# Tuning a minibinder against a TfoX N-terminal domain

The target is a TfoX N-terminal domain-containing protein from a Chloroflexota bacterium, and the sequence used may be just one domain of it. The site spreads over β-strands and their neighboring loops, where methionines and aromatic rings lie among basic side chains.

Target sequence: MSDGKKAYEELRDMLVITERVTPRQMFGSPNLMANGYAFAALYHDDLLVKLKPEDYAEAMTLEGAKAFDPMETGKPMTGWLTIPSYHADDWEKYARAALEYIREMPPKKPRKKATKPQRL

Starting binder, a three-helix design of 66 residues: SIADEDLREAKRLYREARRLLAAGRADPERVIRALEFAYILIADVDERENREMARKIERLIAEIRQ

A model of the two together, with the target as the first chain:
Amino acid sequence: MSDGKKAYEELRDMLVITERVTPRQMFGSPNLMANGYAFAALYHDDLLVKLKPEDYAEAMTLEGAKAFDPMETGKPMTGWLTIPSYHADDWEKYARAALEYIREMPPKKPRKKATKPQRL
Amino acid sequence: SIADEDLREAKRLYREARRLLAAGRADPERVIRALEFAYILIADVDERENREMARKIERLIAEIRQ
Repeated sequence: MSDGKKAYEELRDMLVITERVTPRQMFGSPNLMANGYAFAALYHDDLLVKLKPEDYAEAMTLEGAKAFDPMETGKPMTGWLTIPSYHADDWEKYARAALEYIREMPPKKPRKKATKPQRL
Repeated sequence: SIADEDLREAKRLYREARRLLAAGRADPERVIRALEFAYILIADVDERENREMARKIERLIAEIRQ
């Protein structure tokens, strides 16, 4: 088991116990969901997270952290970055920041119309 | 919204994957991993465009692996 996989599984288990997150495995790619959004994943040996601008800027100061551009198009995916497993001690901080960010978003579910006129 | 941004990014990843594969320059393993992430972003959103793009992504992954 890779160092990143071990650290990710520990992070996953901690967040499942302490938060309402849903772990998923798709095509062999583990990820974490909340409020119907993915906020974290294991990408190769790195933690992949979506961060709001302030936290993104902080995380980018970590050596080896980089904007997520998986096919090297030159246009990274906005807000997504990878953090190497040699920073695994920082992974909980940034995963929780990503979770907080996703929880600030509007609910996905459509609203229902509520009321019809009454006769008097 | 994050859902609209995620769909836009998934569509972009799909287009780039198609382009690299057509040019014969794709690393298949890298393209599959990027497409898997695109699917993760959009597959749980119950909207027609998301379902259609998720289906295209699934088919392309299957084609690459044949």

Every structure and outcome here comes from a computational prediction of the interface, not from an experiment.

At the outset, the binder's first helix runs from the target's Tyr37 to its Met71–Met77 loop. The second crosses the strands around the target's Leu48 and Trp80, and the third touches its Phe27. Each step tests one binder mutation against the parent, the best design so far.

## 1. I61E

I61E is predicted to be neutral, and the parent stands. In the third helix, glutamate meets the target's Phe27 just as isoleucine does, while the binder's Glu47 gains a salt bridge to the target's Lys109. This contact seems not to require a fully hydrophobic side chain.

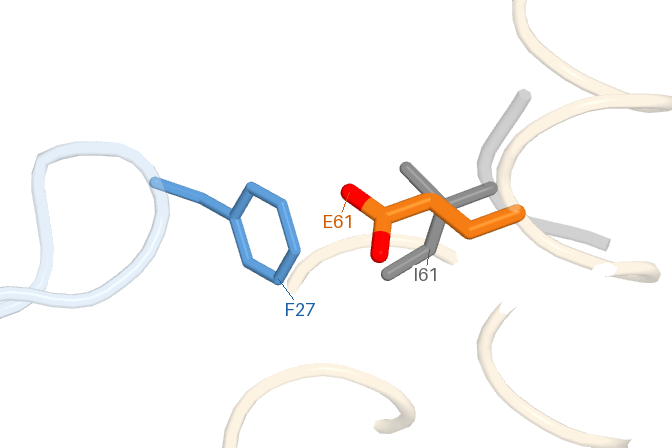
I61E beside the target's Phe27, with the old side chain in gray, the new one in orange and target residues in blue. In every panel, a dashed line is a polar contact in that particular model; some don't hold up in repeat predictions, and the text doesn't count them.

## 2. E58S

E58S scores about level with the parent and is not kept. Glu58, also in the third helix, has no lasting partner on the target, and serine only grazes the target's Phe27. Elsewhere, binder Arg33 gains contact with target Tyr43, and binder Leu41 loses it with target Trp80. Position 58 appears peripheral.

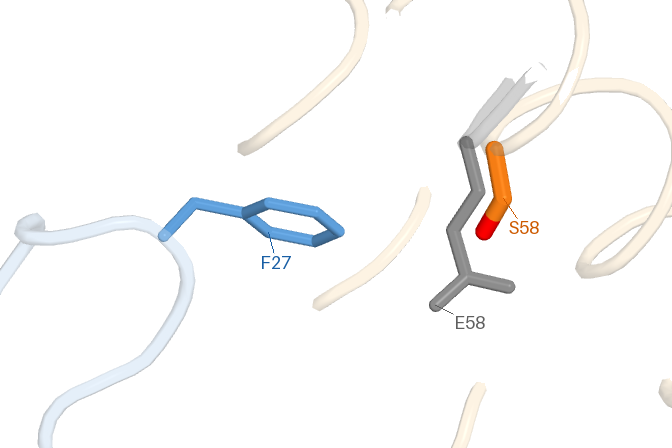
E58S near the target's Phe27.

## 3. R12Y

R12Y is predicted to boost binding and becomes the parent. In the first helix, arginine lies along the target's Lys75 and hydrogen-bonds to its backbone. Tyrosine still touches Lys75, but hydrogen-bonds to the target's Thr73 and reaches its Met77. Binder Arg33 also meets target Tyr43. The ring plausibly suits the methionine surface while removing a positive charge from beside a lysine.

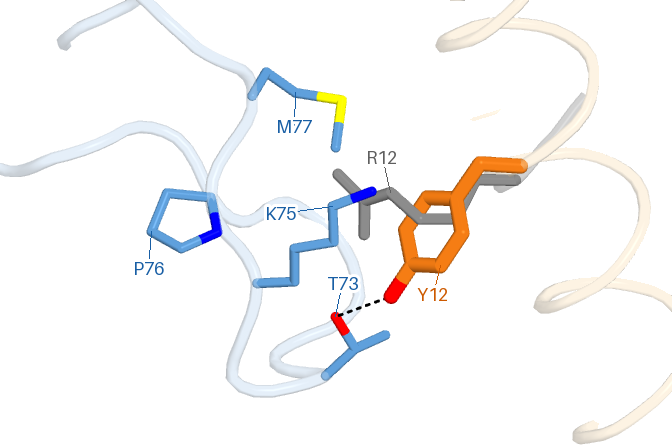
R12Y with the target's Thr73, Lys75, Pro76 and Met77.

## 4. E16F

With E16F, predicted affinity decreases sharply, so glutamate stays. One helical turn beyond Tyr12, Glu16 rests against the target's Thr73. Phenylalanine keeps that contact and adds the target's Met71, but binder Tyr12 loses touch with target Lys75. The large ring may disturb how the loop sits against the helix.

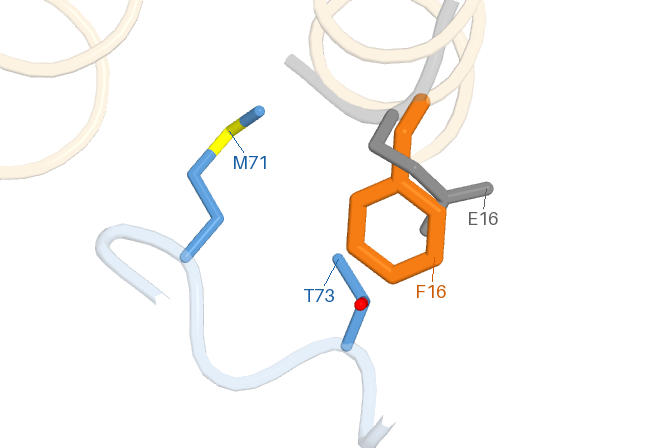
E16F with the target's Met71 and Thr73.

## 5. R33N

R33N is predicted to be harmless but brings no gain, and the parent is unchanged. Arg33, in the second helix, lies against the target's Tyr43 and His44 and hydrogen-bonds to the histidine. Asparagine retains the Tyr43 contact and the hydrogen bond, suggesting that a shorter, uncharged polar group suffices.

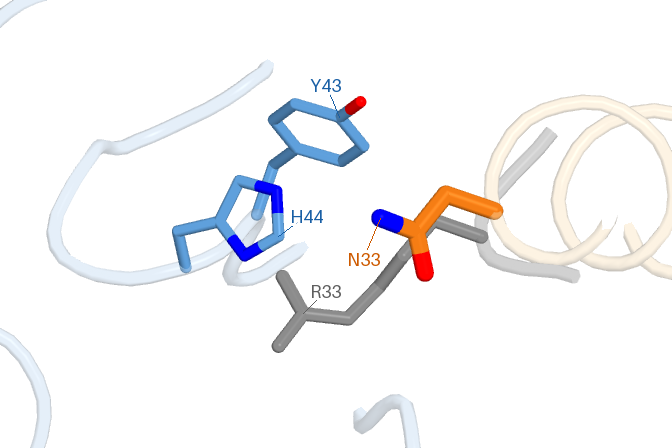
R33N with the target's Tyr43 and His44.

## 6. Y12H

Y12H scores below the parent and is dropped. Histidine only brushes the target's Thr73 and Lys75, giving up tyrosine's hydrogen bond to Thr73 and its contact with Met77. An aromatic ring alone is evidently not enough: tyrosine's longer reach and hydroxyl probably matter.

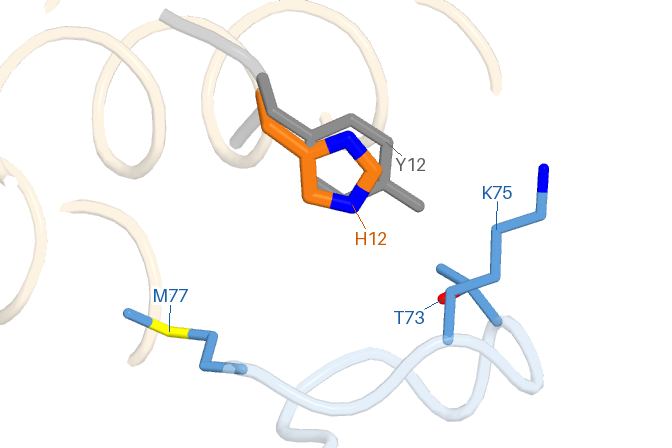
Y12H with the target's Thr73, Lys75 and Met77.

## 7. A17L

A17L is predicted to be deleterious, and alanine remains. Both side chains touch the target's Met71 from the first helix. With leucine, binder Tyr12 and Glu16 also meet Met71, but Tyr12 loses its hydrogen bond to target Thr73, and binder Glu5 its salt bridge to target Lys50. The extra bulk may shift the whole helix.

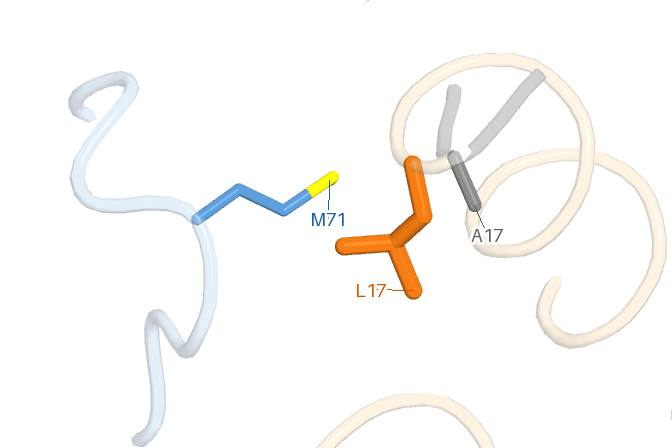
A17L beside the target's Met71.

## 8. A34L

A34L is predicted to diminish binding greatly and is discarded. Ala34, in the second helix, sits against the target's Pro70 and Met71, and so does leucine. Although binder Glu16 and Arg30 make new contacts with this loop, binder Tyr12, Glu16 and Ala17 lose target Lys75, Thr73 and Met71, respectively. Leucine probably acts as a wedge where a methyl group allows a close fit.

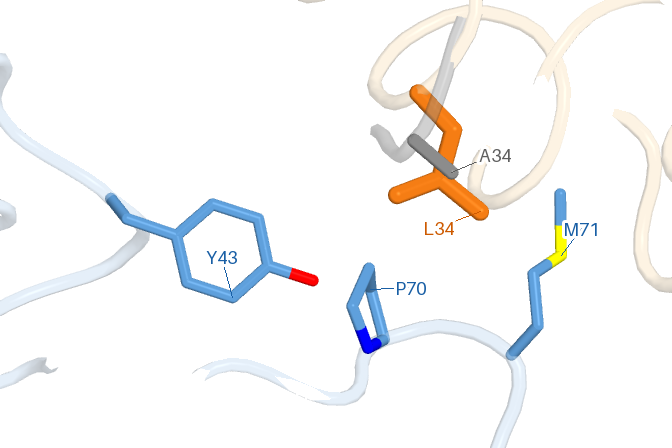
A34L with the target's Tyr43, Pro70 and Met71.

## 9. A17T

Predicted affinity holds roughly steady with A17T, which is not carried forward. Threonine keeps alanine's contact with the target's Met71, though binder Leu13 and Leu20 lose theirs and binder Glu16 leaves target Thr73. Set beside leucine, this suggests that position 17 has room for only a modest increase in size.

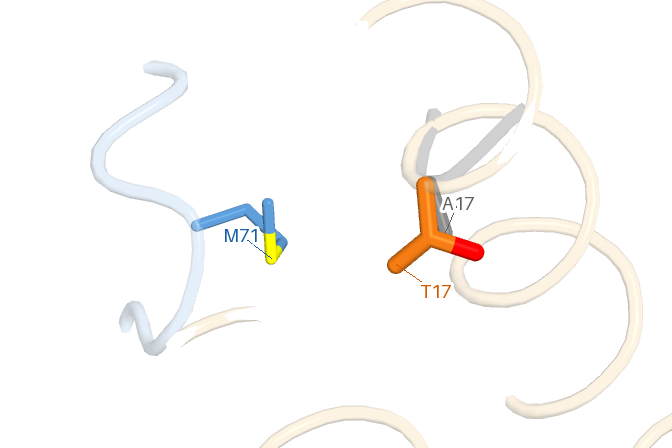
A17T beside the target's Met71.

## 10. F37V

F37V is predicted to be neutral, so phenylalanine stays. From the second helix, Phe37 meets the target's Leu48, Phe68, Met77 and Trp80. Valine keeps Leu48 and Phe68, loses the others and adds the target's Tyr43. New hydrogen bonds from the binder to the target's Gly28 and Arg111 may compensate, but the contacts do not clearly explain this tolerance.

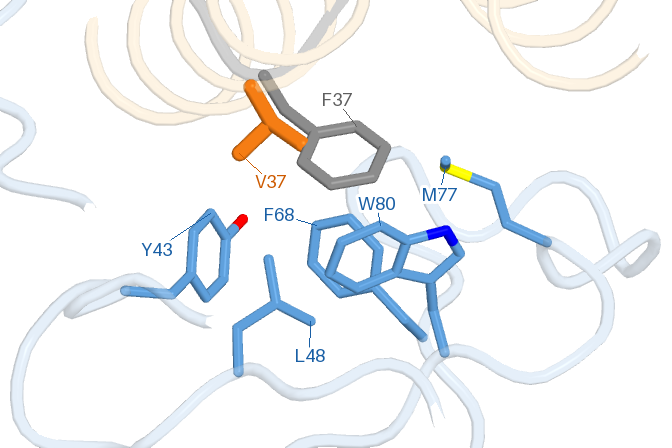
F37V with the target's Tyr43, Leu48, Phe68, Met77 and Trp80.

## 11. V45L

V45L scores on a par with the parent and is set aside. In the loop after the second helix, valine and leucine both lean on the target's Lys108. A larger hydrocarbon seems to add nothing beside this charged side chain.

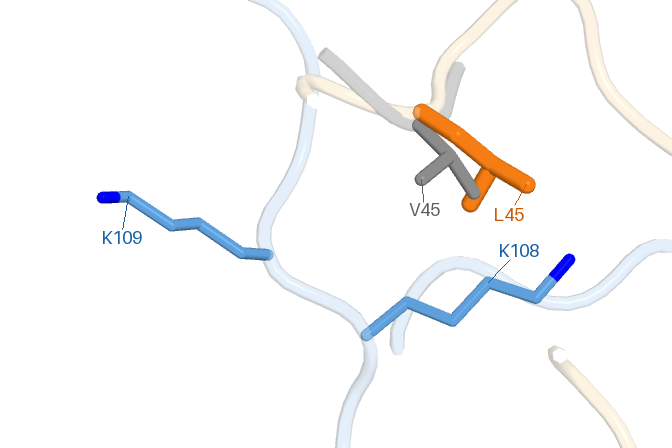
V45L near the target's Lys108 and Lys109.

## 12. A43D

A43D is predicted to be harmless, without displacing the parent. In the same binder loop, alanine touches the target's Met26, whereas aspartate forms salt bridges with its Arg24 and Arg111. The binder's Asp44, however, loses its own bridge to Arg24. The new ion pairs may largely replace existing interactions rather than add to them.

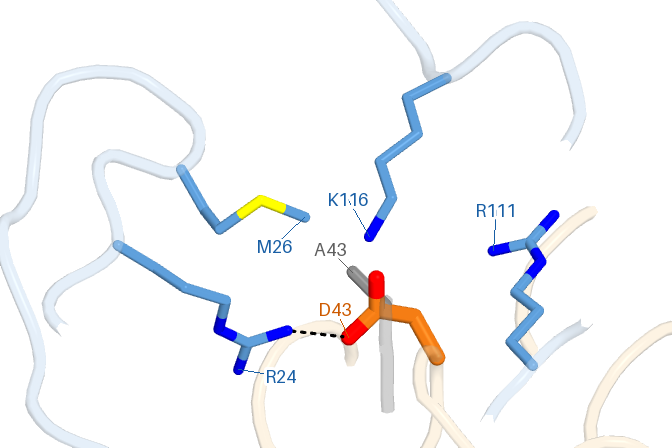
A43D with the target's Arg24, Met26, Arg111 and Lys116.

## 13. V31M

V31M is predicted to be harmful and is not adopted. At this second-helix position, neither side chain more than skims the target's Met71. Binder Leu35 gains contact with Met71 as binder Arg30 loses it, and binder Asp44 leaves target Met33. The cause is unclear, though methionine may upset the binder's own packing.

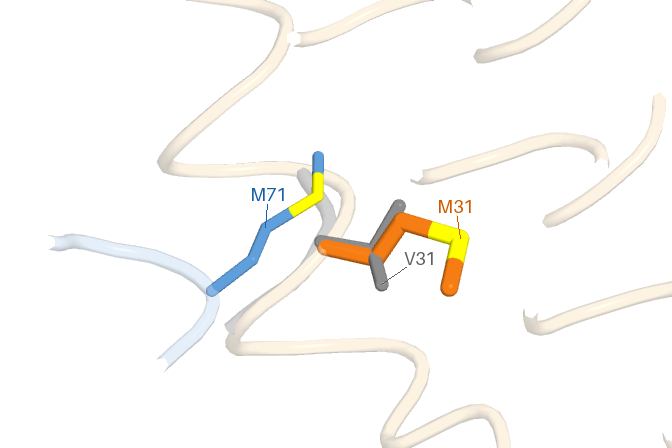
V31M near the target's Met71.

## 14. E16Y

E16Y scores far below the parent, which keeps its glutamate. Like phenylalanine, tyrosine adds the target's Met71 to the existing Thr73 contact. Meanwhile, binder Tyr12 loses its hydrogen bond to Thr73, and binder Leu20 parts from Met71. Both rings weaken Tyr12's contacts with the loop, which points to crowding, although losing the negative charge could also contribute.

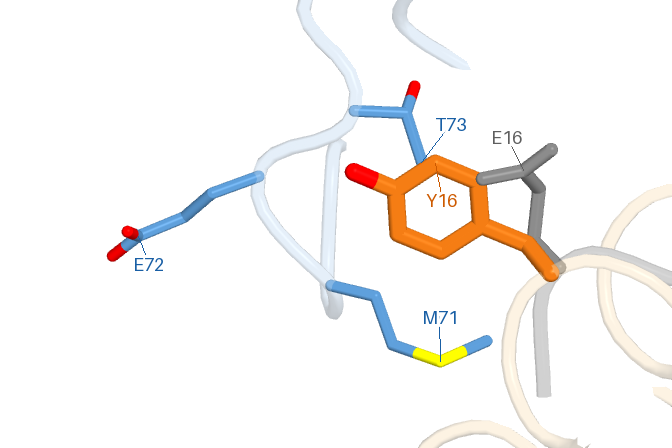
E16Y with the target's Met71, Glu72 and Thr73.

## 15. L41A

L41A is predicted to be strongly deleterious, and leucine is retained. Near the end of the second helix, Leu41 rests on the target's Trp80, while alanine makes no persistent target contact. New polar links from binder Asp6 and Glu9 do not make up the loss. The shorter side chain probably leaves a gap over the indole ring.

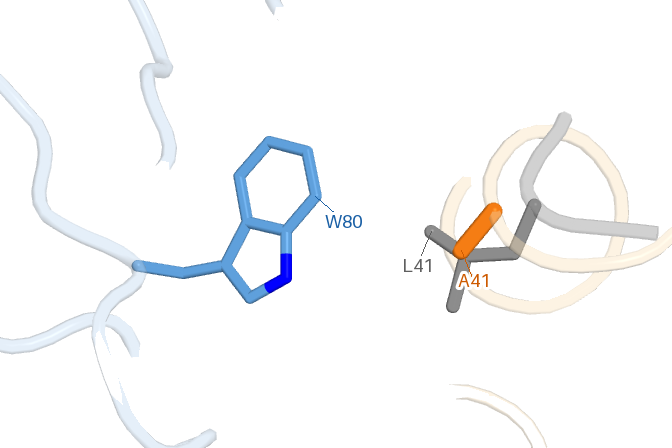
L41A beside the target's Trp80.

## 16. I2R

Predicted affinity increases with I2R, which joins R12Y in the parent. At the start of the first helix, isoleucine touches the target's Tyr37, Ile102 and Met105. Arginine keeps Tyr37 and Met105, trades Ile102 for the target's Lys50, and hydrogen-bonds to the backbone of its Ala38. The long aliphatic stem likely preserves the packing while the guanidinium tip adds a polar anchor.

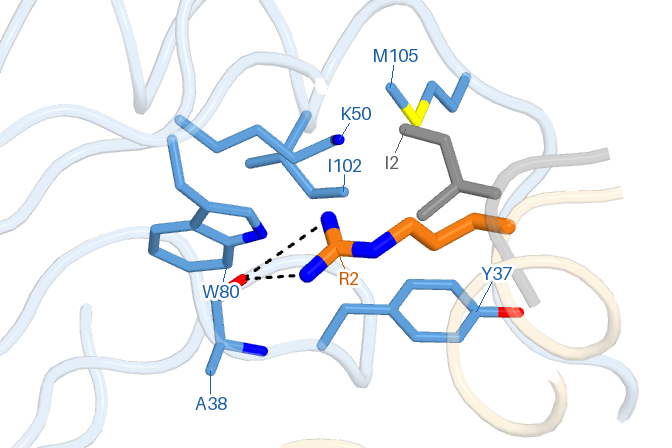
I2R with the target's Tyr37, Ala38, Lys50, Trp80, Ile102 and Met105.

## 17. V45D

V45D is predicted to be beneficial and is carried forward. In this parent, Val45 makes only glancing contact with the target's Lys108, as does aspartate, and binder Asp44 loses a backbone hydrogen bond to that lysine. Direct contacts therefore do not explain the gain. Since leucine is neutral here, aspartate may help through longer-range attraction to the target's basic tail, or by favoring the binder loop's shape.

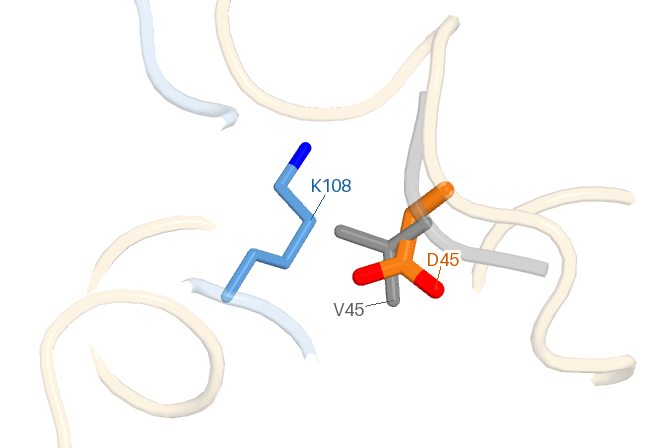
V45D near the target's Lys108.

## 18. L41F

L41F is predicted to diminish binding severely, leaving the parent in place. Phenylalanine still meets the target's Trp80, but its neighbors rearrange. Binder Phe37 exchanges target Met77 for Ser29 and Ala41, binder Arg33 switches its hydrogen bond from target His44 to Ser29, and binder Glu36 loses its bond to that serine. With alanine also strongly disfavored, the space seems fitted to leucine's size and shape.

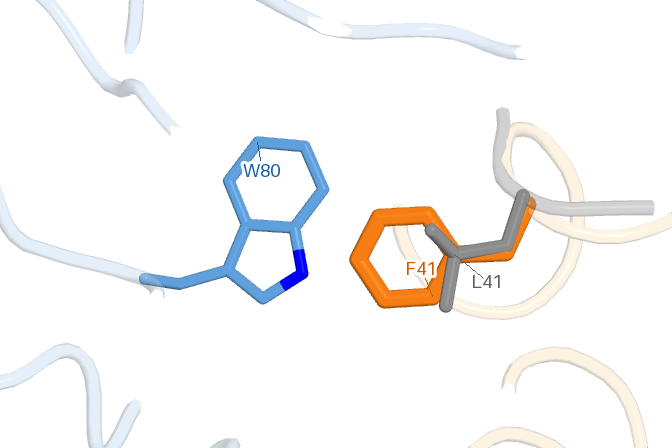
L41F beside the target's Trp80.

## What the target wants from a binder

The best design is I2R/R12Y/V45D. It scores far above the starting binder, and its interface is predicted with confidence.

Final sequence: SRADEDLREAKYLYREARRLLAAGRADPERVIRALEFAYILIADDDERENREMARKIERLIAEIRQ

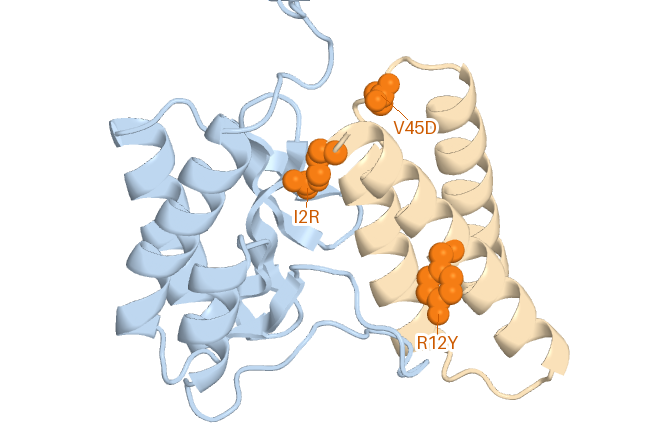
The final complex, with the target in pale blue, the binder in pale orange and the side chains changed by I2R/R12Y/V45D as orange spheres.

The predictions favor a closely fitted hydrophobic center. Binder position 41 calls for leucine against the target's Trp80, with both alanine and phenylalanine costly. Nearby, position 37 accepts phenylalanine or valine over the target's Leu48 and Phe68.

Along the target's Pro70–Met77 loop, the predictions favor tyrosine at binder position 12, where it combines packing with a hydrogen bond to Thr73. The surrounding binder positions do best without added bulk: alanine at 34, alanine or threonine at 17, valine rather than methionine at 31, and glutamate rather than an aromatic ring at 16.

At the edges, the predictions favor arginine at binder position 2, reaching the backbone of the target's Ala38, and aspartate at 45, near its basic tail. Binder positions 33, 43, 58 and 61 tolerate the replacements tried. The main thing to avoid is enlarging side chains around the target's Met71, where an added hydrophobic contact tends to come at the expense of those already in place.